Designing a minibinder for a BspA family surface protein

The target is a BspA family leucine-rich repeat surface protein from a Gemmatimonadota bacterium.

Target sequence: MDRMFEGATSFNQDIGSWDVSKVTEMDRMFYRAPVFNQDLSGWCVSLITTAPTNFDASPTSWVLARPVWGTCPS

Starting binder: GSGSGSAGKKLSKKQNKKVMADVKKLYEEFKDDHDKIDAAVDAIEADAKKKGLKGPAGDALVEAKIDKVFAAKREALVAYSAKLNKIMDDARAQ

Here is the predicted structure of the unmutated complex.
């Protein structure tokens, strides 16, 4: 899932229900995604124990919850 | 708690799996542009480290250079973003 939305200038779709439980890499996934603002706190990211490199680095409009790295919400 | 019924209509698990595969396929079409962006960003950050640029002033110089990298790819990234939205919109319309 690396870089999947990197630089996505107009993407702000609700992907909070995606099953990412088997994903192991999300580096730069939302890097420079200027309008993305979705609640991803429901993502099961137990395989990603530390914050991915530049997952959502500035600038970004994102104020809702990020994934809680290393966790799988029940 | 309310459980799974709290959301309105949303994509099924099967629909989301298909959408994720379609997005991955689209990403592969634009991979060359993403690879060039990453290489340029890495070079900018490596140069800043070599020059000992630190603190807010150094961060601002790096950000400005990275801004130009993304501006040079703006047309491709706008097209990519539109196609991402179309995949999602089409899936919701089924």
């Amino acid at each position: 899932m690396d870089r999947m939305f990197e630089g996505a200038t107009s993407f702000n779709q609700d992907i909070g229900s995606w099953d990412v439980s088997k994903v192991t890499e999300m580096d730069r996934m939302f890097y420079r995604a200027p309008v993305f603002n979705q609640d991803l706190s429901g993502w099961c990211v137990s395989l990603i124990t530390t914050a991915p490199t530049n997952f959502d680095a500035s600038p970004t409009s994102w104020v809702l919850a990020r994934p809680v790295w290393g966790t799988c919400p029940s | 708690g309310s459980g799974s019924g709290s959301a309105g209509k949303k994509l099924s698990k099967k629909q989301n799996k298909k959408v994720m595969a379609d997005v991955k396929k689209l990403y592969e079409e634009f991979k060359d542009d993403h690879d060039k962006i990453d290489a340029a960003v890495d070079a900018i950050e490596a140069d800043a480290k070599k020059k000992g640029l630190k603190g807010p002033a150094g961060d601002a110089l790096v950000e400005a250079k990275i801004d130009k990298v993304f501006a040079a790819k703006r047309e491709a990234l706008v097209a990519y973003s539109a196609k991402l939205n179309k995949i999602m919109d089409d899936a919701r319309a089924q």

All structures here are computer models, and the binding effects are predicted from their interfaces rather than measured.

What happens when Val23, in the binder's first helix, mutates to Thr? The candidate ranks about level with the starting design, which remains the running best. Both side chains rest against the target's Met4, Phe5 and Trp18, so threonine's similar shape seems to suffice despite its polar hydroxyl.

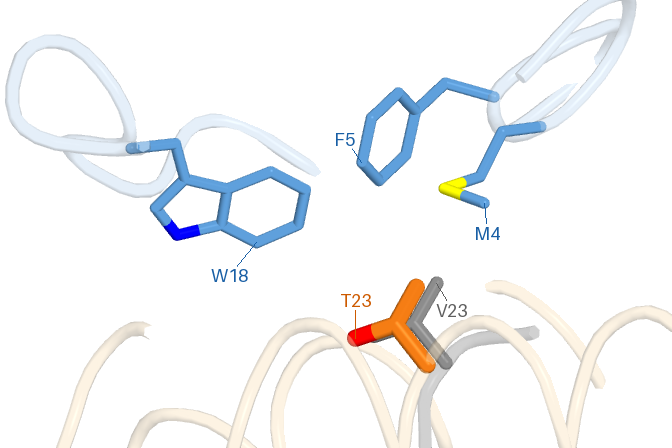
Val23 to Thr beside Met4, Phe5 and Trp18, with the old side chain gray, the new one orange and target residues blue. Each close-up shows one of several predicted models, with close polar atoms joined by dashes; the text counts only contacts that most of the models share.

How does Asp89 to Leu, in the second helix, fare? The predicted effect is neutral. Aspartate hydrogen-bonds to the target's Gln13, whereas leucine only grazes it, suggesting that this bond is dispensable.

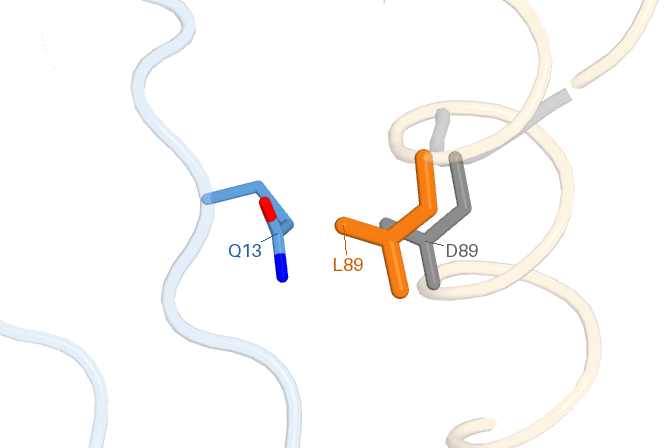
Asp89 to Leu near the target's Gln13.

What does Glu63 to Asp do in the same helix? The ranking hardly moves. The shorter acid keeps the salt bridge to the target's Arg32 and adds a backbone hydrogen bond with it, so either length appears to serve.

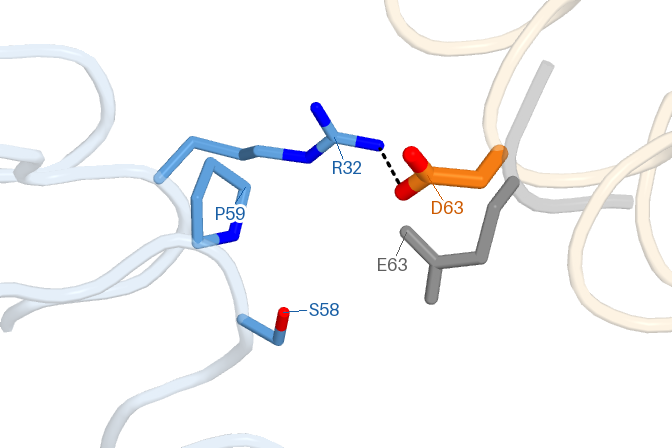
Glu63 to Asp with the target's Arg32, Ser58 and Pro59.

And Val78 to Gln, further along that helix? It performs much like the running best in silico. Glutamine lies against the target's Thr9 as valine does. Elsewhere, the binder's Asn16 gains a hydrogen bond to the backbone of target Ser17, with no evident benefit.

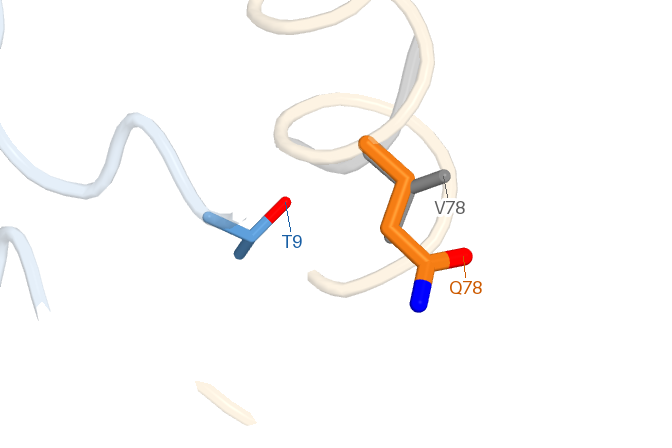
Val78 to Gln beside the target's Thr9.

What comes of Tyr80 to Lys, also in the second helix? The candidate holds its rank. Lysine takes over tyrosine's hydrogen bond to the backbone of target Met4, while bonds from the binder's His34 and Ser81 rearrange. A hydrogen-bond donor may matter more here than a ring.

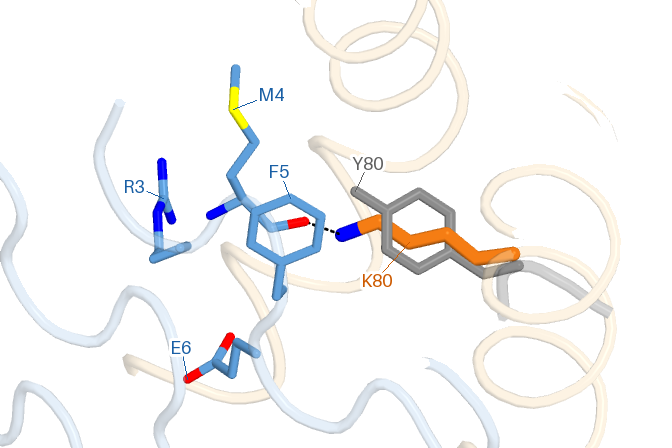
Tyr80 to Lys with the target's Arg3, Met4, Phe5 and Glu6.

Back in the first helix, how does Val19 to Ala compare? There is no clear predicted effect. Alanine gives up most of valine's contact with the target's Trp18, while the binder's Lys10 gains a salt bridge to target Asp14. The lost packing may be minor or offset.

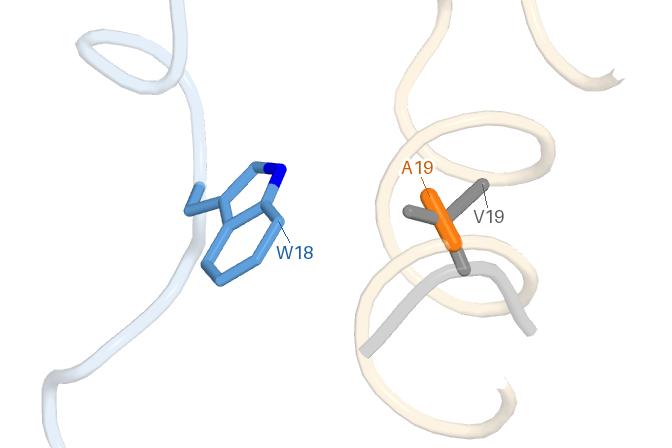
Val19 to Ala near the target's Trp18.

Where does Ile66 to Lys, in the second helix, land? It ranks alongside the running best. Isoleucine leans against the target's Arg32, while lysine only brushes Tyr31 and Arg32. The sparse contact may explain why another positive charge is tolerated here.

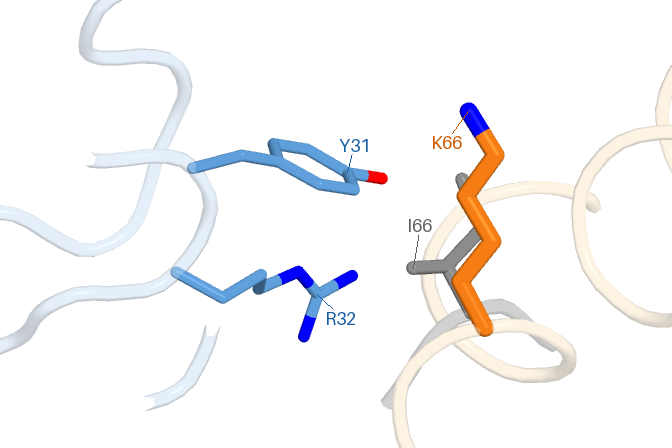
Ile66 to Lys near the target's Tyr31 and Arg32.

What about pairing Ala76 to Pro with Leu84 to Gln, both in the second helix? The result is a tie in silico. Position 76 has no lasting target contact either way. Gln84 keeps leucine's packing against the target's Phe5 and Phe11 and adds a hydrogen bond to its Met4 backbone. None of the mutations so far is carried forward.

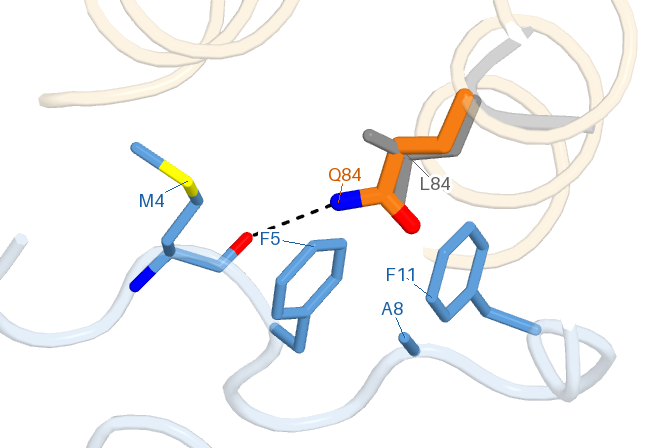
Leu84 to Gln among the target's Met4, Phe5, Ala8 and Phe11.

How do His34 to Leu, in the first helix, and Val78 to Asp, in the second, work together? The candidate outperforms the starting design in silico and becomes the running best, with both mutations kept. Histidine touches the target's Glu6 and hydrogen-bonds to its backbone. Leucine gives up that bond but nestles against both Arg3 and Glu6, whose side chains offer nonpolar stems. Asp78 replaces valine's packing against target Thr9 with a hydrogen bond, a natural pairing for a carboxylate and a hydroxyl. Either mutation, or both, could account for the gain.

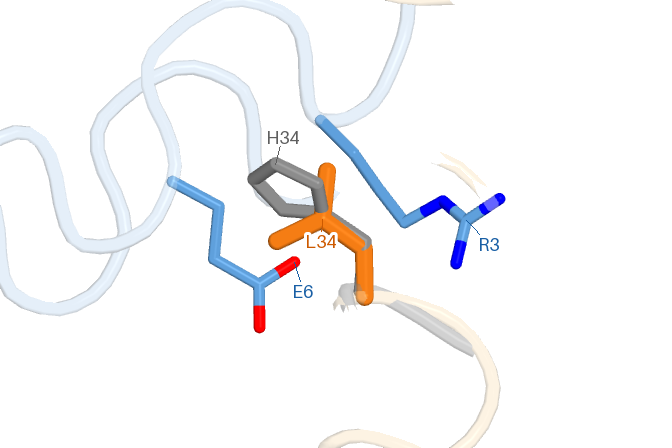
His34 to Leu beside the target's Arg3 and Glu6.

What follows from Val23 to Ala in the first helix with Arg92 to Ser in the second? This pair ranks lower and is dropped. Alanine retains only slight contact with the target's Met4 and Trp18, losing Phe5, and serine loses arginine's hydrogen bond to target Gln13. An underfilled hydrophobic patch is a plausible cause, though the two losses cannot be separated.

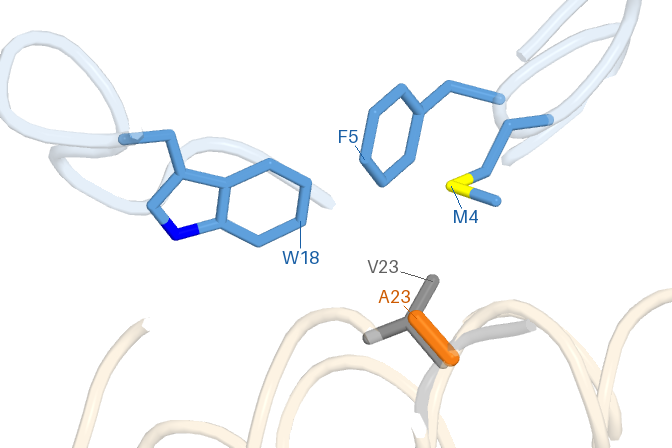
Val23 to Ala with the target's Met4, Phe5 and Trp18.

How does Met20 to Phe, in the first helix, do alongside Arg92 to Gln? The predicted effect is negative, and neither is kept. Methionine touches the target's Trp18 and Asp19, while the stiffer ring meets Met1, Met4 and Trp18. Gln92 loses the hydrogen bond to target Gln13. Both candidates that replace Arg92 rank lower, which hints that it matters, but each carries another mutation.

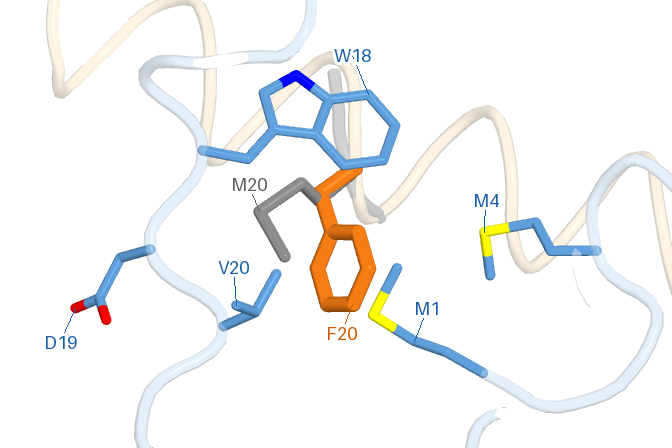
Met20 to Phe with the target's Met1, Met4, Trp18, Asp19 and Val20.

What if Val23 to Ile is combined with Phe70 to Met in the second helix? The candidate underperforms by a wide margin in silico and is discarded. Isoleucine keeps the target's Met4 and Trp18 but loses Phe5. Phe70 spans the target's Glu6, Gly7, Tyr31 and Arg32, whereas methionine finds no stable contact. The binder's Tyr27 also loses its hydrogen bond to target Arg3, and Asp42 its salt bridge to target Arg28. Removing the broad ring may loosen this whole region, although Ile23 could share the blame.

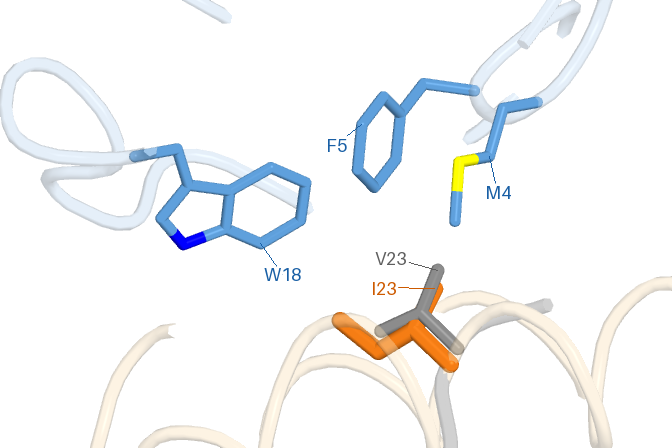
Val23 to Ile beside the target's Met4, Phe5 and Trp18.

What does Leu84 to Gln do alone? It ranks about the same as the running best and is not adopted. Glutamine again preserves the packing with the target's Phe5 and Phe11 and bonds to its Met4 backbone. That bond may just repay the cost of putting a polar group beside aromatic rings.

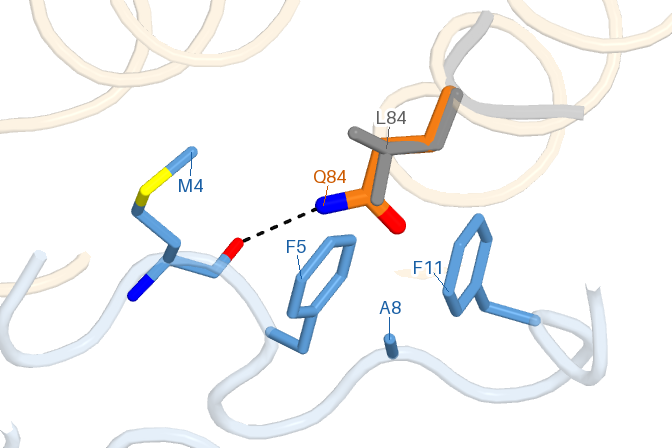
Leu84 to Gln with the target's Met4, Phe5, Ala8 and Phe11.

How does the first helix respond to Asp42 to Asn? The predicted effect is negligible, so aspartate stays. Its salt bridge to the target's Arg28 becomes a hydrogen bond, suggesting that the charge is optional here.

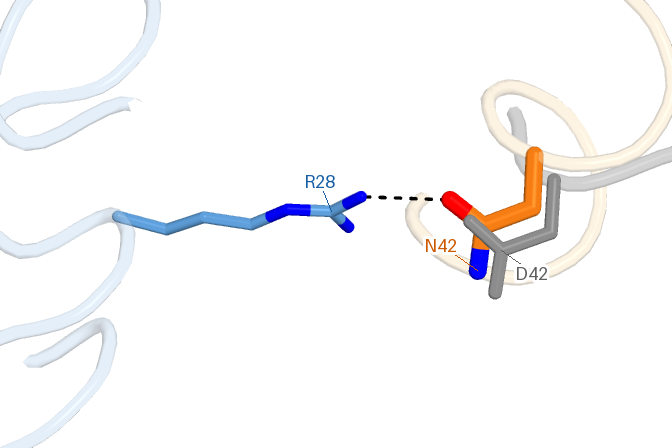
Asp42 to Asn near the target's Arg28.

What about Lys10 to Met, in the binder's opening loop, with Ser81 to Gly in the second helix? The candidate ranks lower and is set aside. Position 10 merely swaps a faint contact with the target's Asp14 for one with Ser17. Ser81, however, fits against target Ala8, Thr9 and Ser10, hydrogen-bonding to the backbone from Thr9 to Phe11 and to the Ser10 side chain. Glycine only skims Ser10 and tends to weaken helices. The binder's Glu63 also loses its salt bridge to target Arg32. The missing serine is the likelier cause, though it is not tested alone.

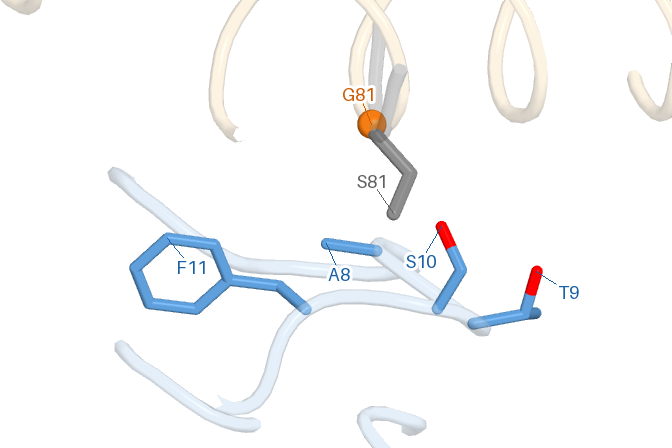
Ser81 to Gly with the target's Ala8, Thr9, Ser10 and Phe11.

Returning to the first helix, what does Asp42 to Tyr bring? The ranking is essentially unchanged, and the mutation is not kept. Tyrosine forfeits the salt bridge to the target's Arg28 and makes no persistent contact. As with asparagine, the bridge seems expendable, perhaps because the binder's Asp38 also pairs with that arginine.

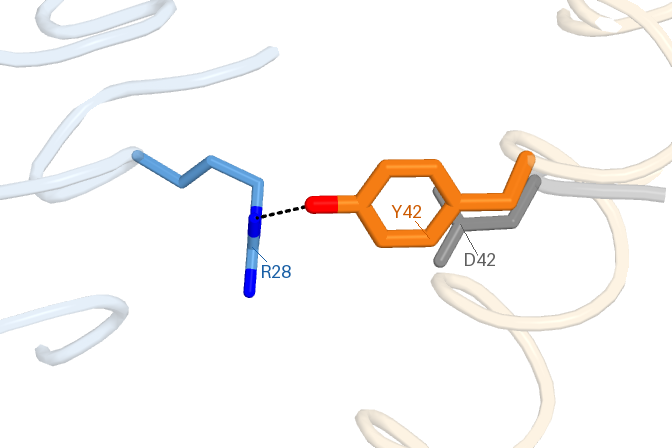
Asp42 to Tyr near the target's Arg28.

And how does Val23 to Met fare? It ranks higher and joins the running best. Valine touches the target's Met4, Phe5 and Trp18, while methionine leaves Met4 and reaches Phe11, keeping Phe5 and Trp18. Elsewhere, the binder's Tyr27 loses contact with target Met4, and Met88 with target Phe11. A long, flexible, nonpolar chain probably fits this aromatic cluster well, since threonine, alanine and isoleucine all fall short of Phe11.

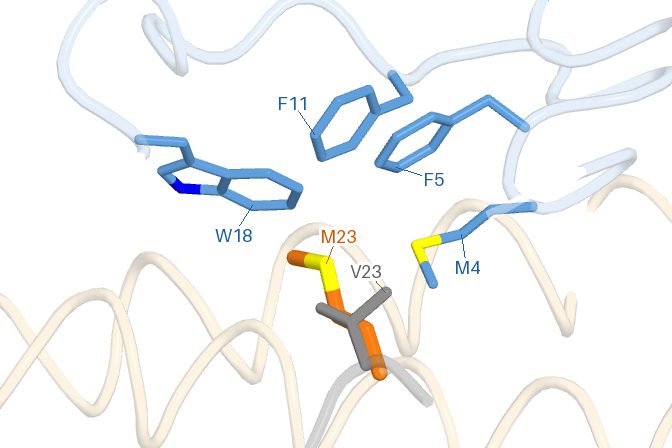
Val23 to Met among the target's Met4, Phe5, Phe11 and Trp18.

What is the effect of Ser2 to Pro, in the binder's opening loop? The predicted effect is positive, and the mutation is kept. Neither residue makes lasting contact with the target, so the contacts do not explain the gain.

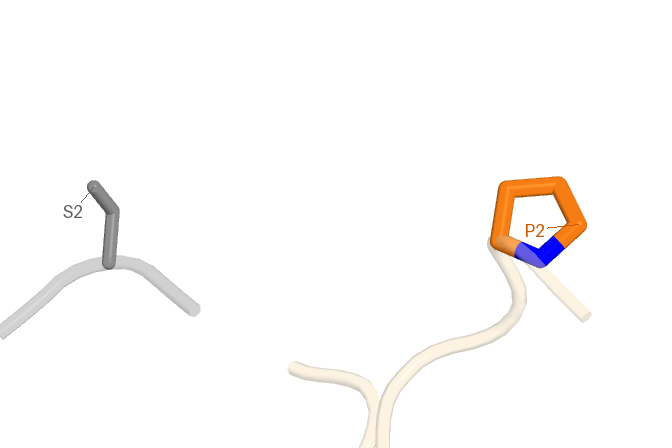
Ser2 to Pro, with the old binder laid onto the new pose and no target residue close enough to draw.

That candidate is the overall best, carrying Ser2 to Pro, Val23 to Met, His34 to Leu and Val78 to Asp. It ranks far higher than the starting design, and its interface is predicted with confidence.

Final binder: GPGSGSAGKKLSKKQNKKVMADMKKLYEEFKDDLDKIDAAVDAIEADAKKKGLKGPAGDALVEAKIDKVFAAKREALDAYSAKLNKIMDDARAQ

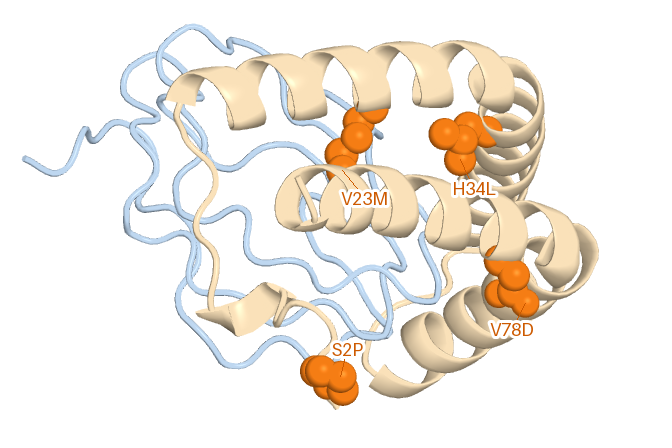
The final complex, with the target pale blue, the binder pale orange and the side chains that differ from the start as orange spheres.

The predictions favor a binder that covers the target's loops with two helices and fills the aromatic cluster of Phe5, Phe11 and Trp18. Methionine at binder position 23 is the best-supported choice there, flanked by Met20 and by leucine or glutamine at 84. They also favor Leu34 against the target's Arg3 and Glu6, together with Asp78 bonding to its Thr9.

On evidence from paired mutations, the binder should keep a broad ring at 70 for the target's Glu6, Gly7, Tyr31 and Arg32, a small hydroxyl at 81 for the backbone from Thr9 to Phe11, and arginine at 92 for Gln13. Binder acids at 35, 38, 63 and 67 complement the target's Arg3, Arg28 and Arg32 in the models, though their charges are never removed to test this.

Binder positions 19, 42, 66 and 89 look forgiving. What the predictions caution against is stripping out Phe70, Ser81 or Arg92, and possibly placing alanine or isoleucine at 23 or a rigid ring at 20.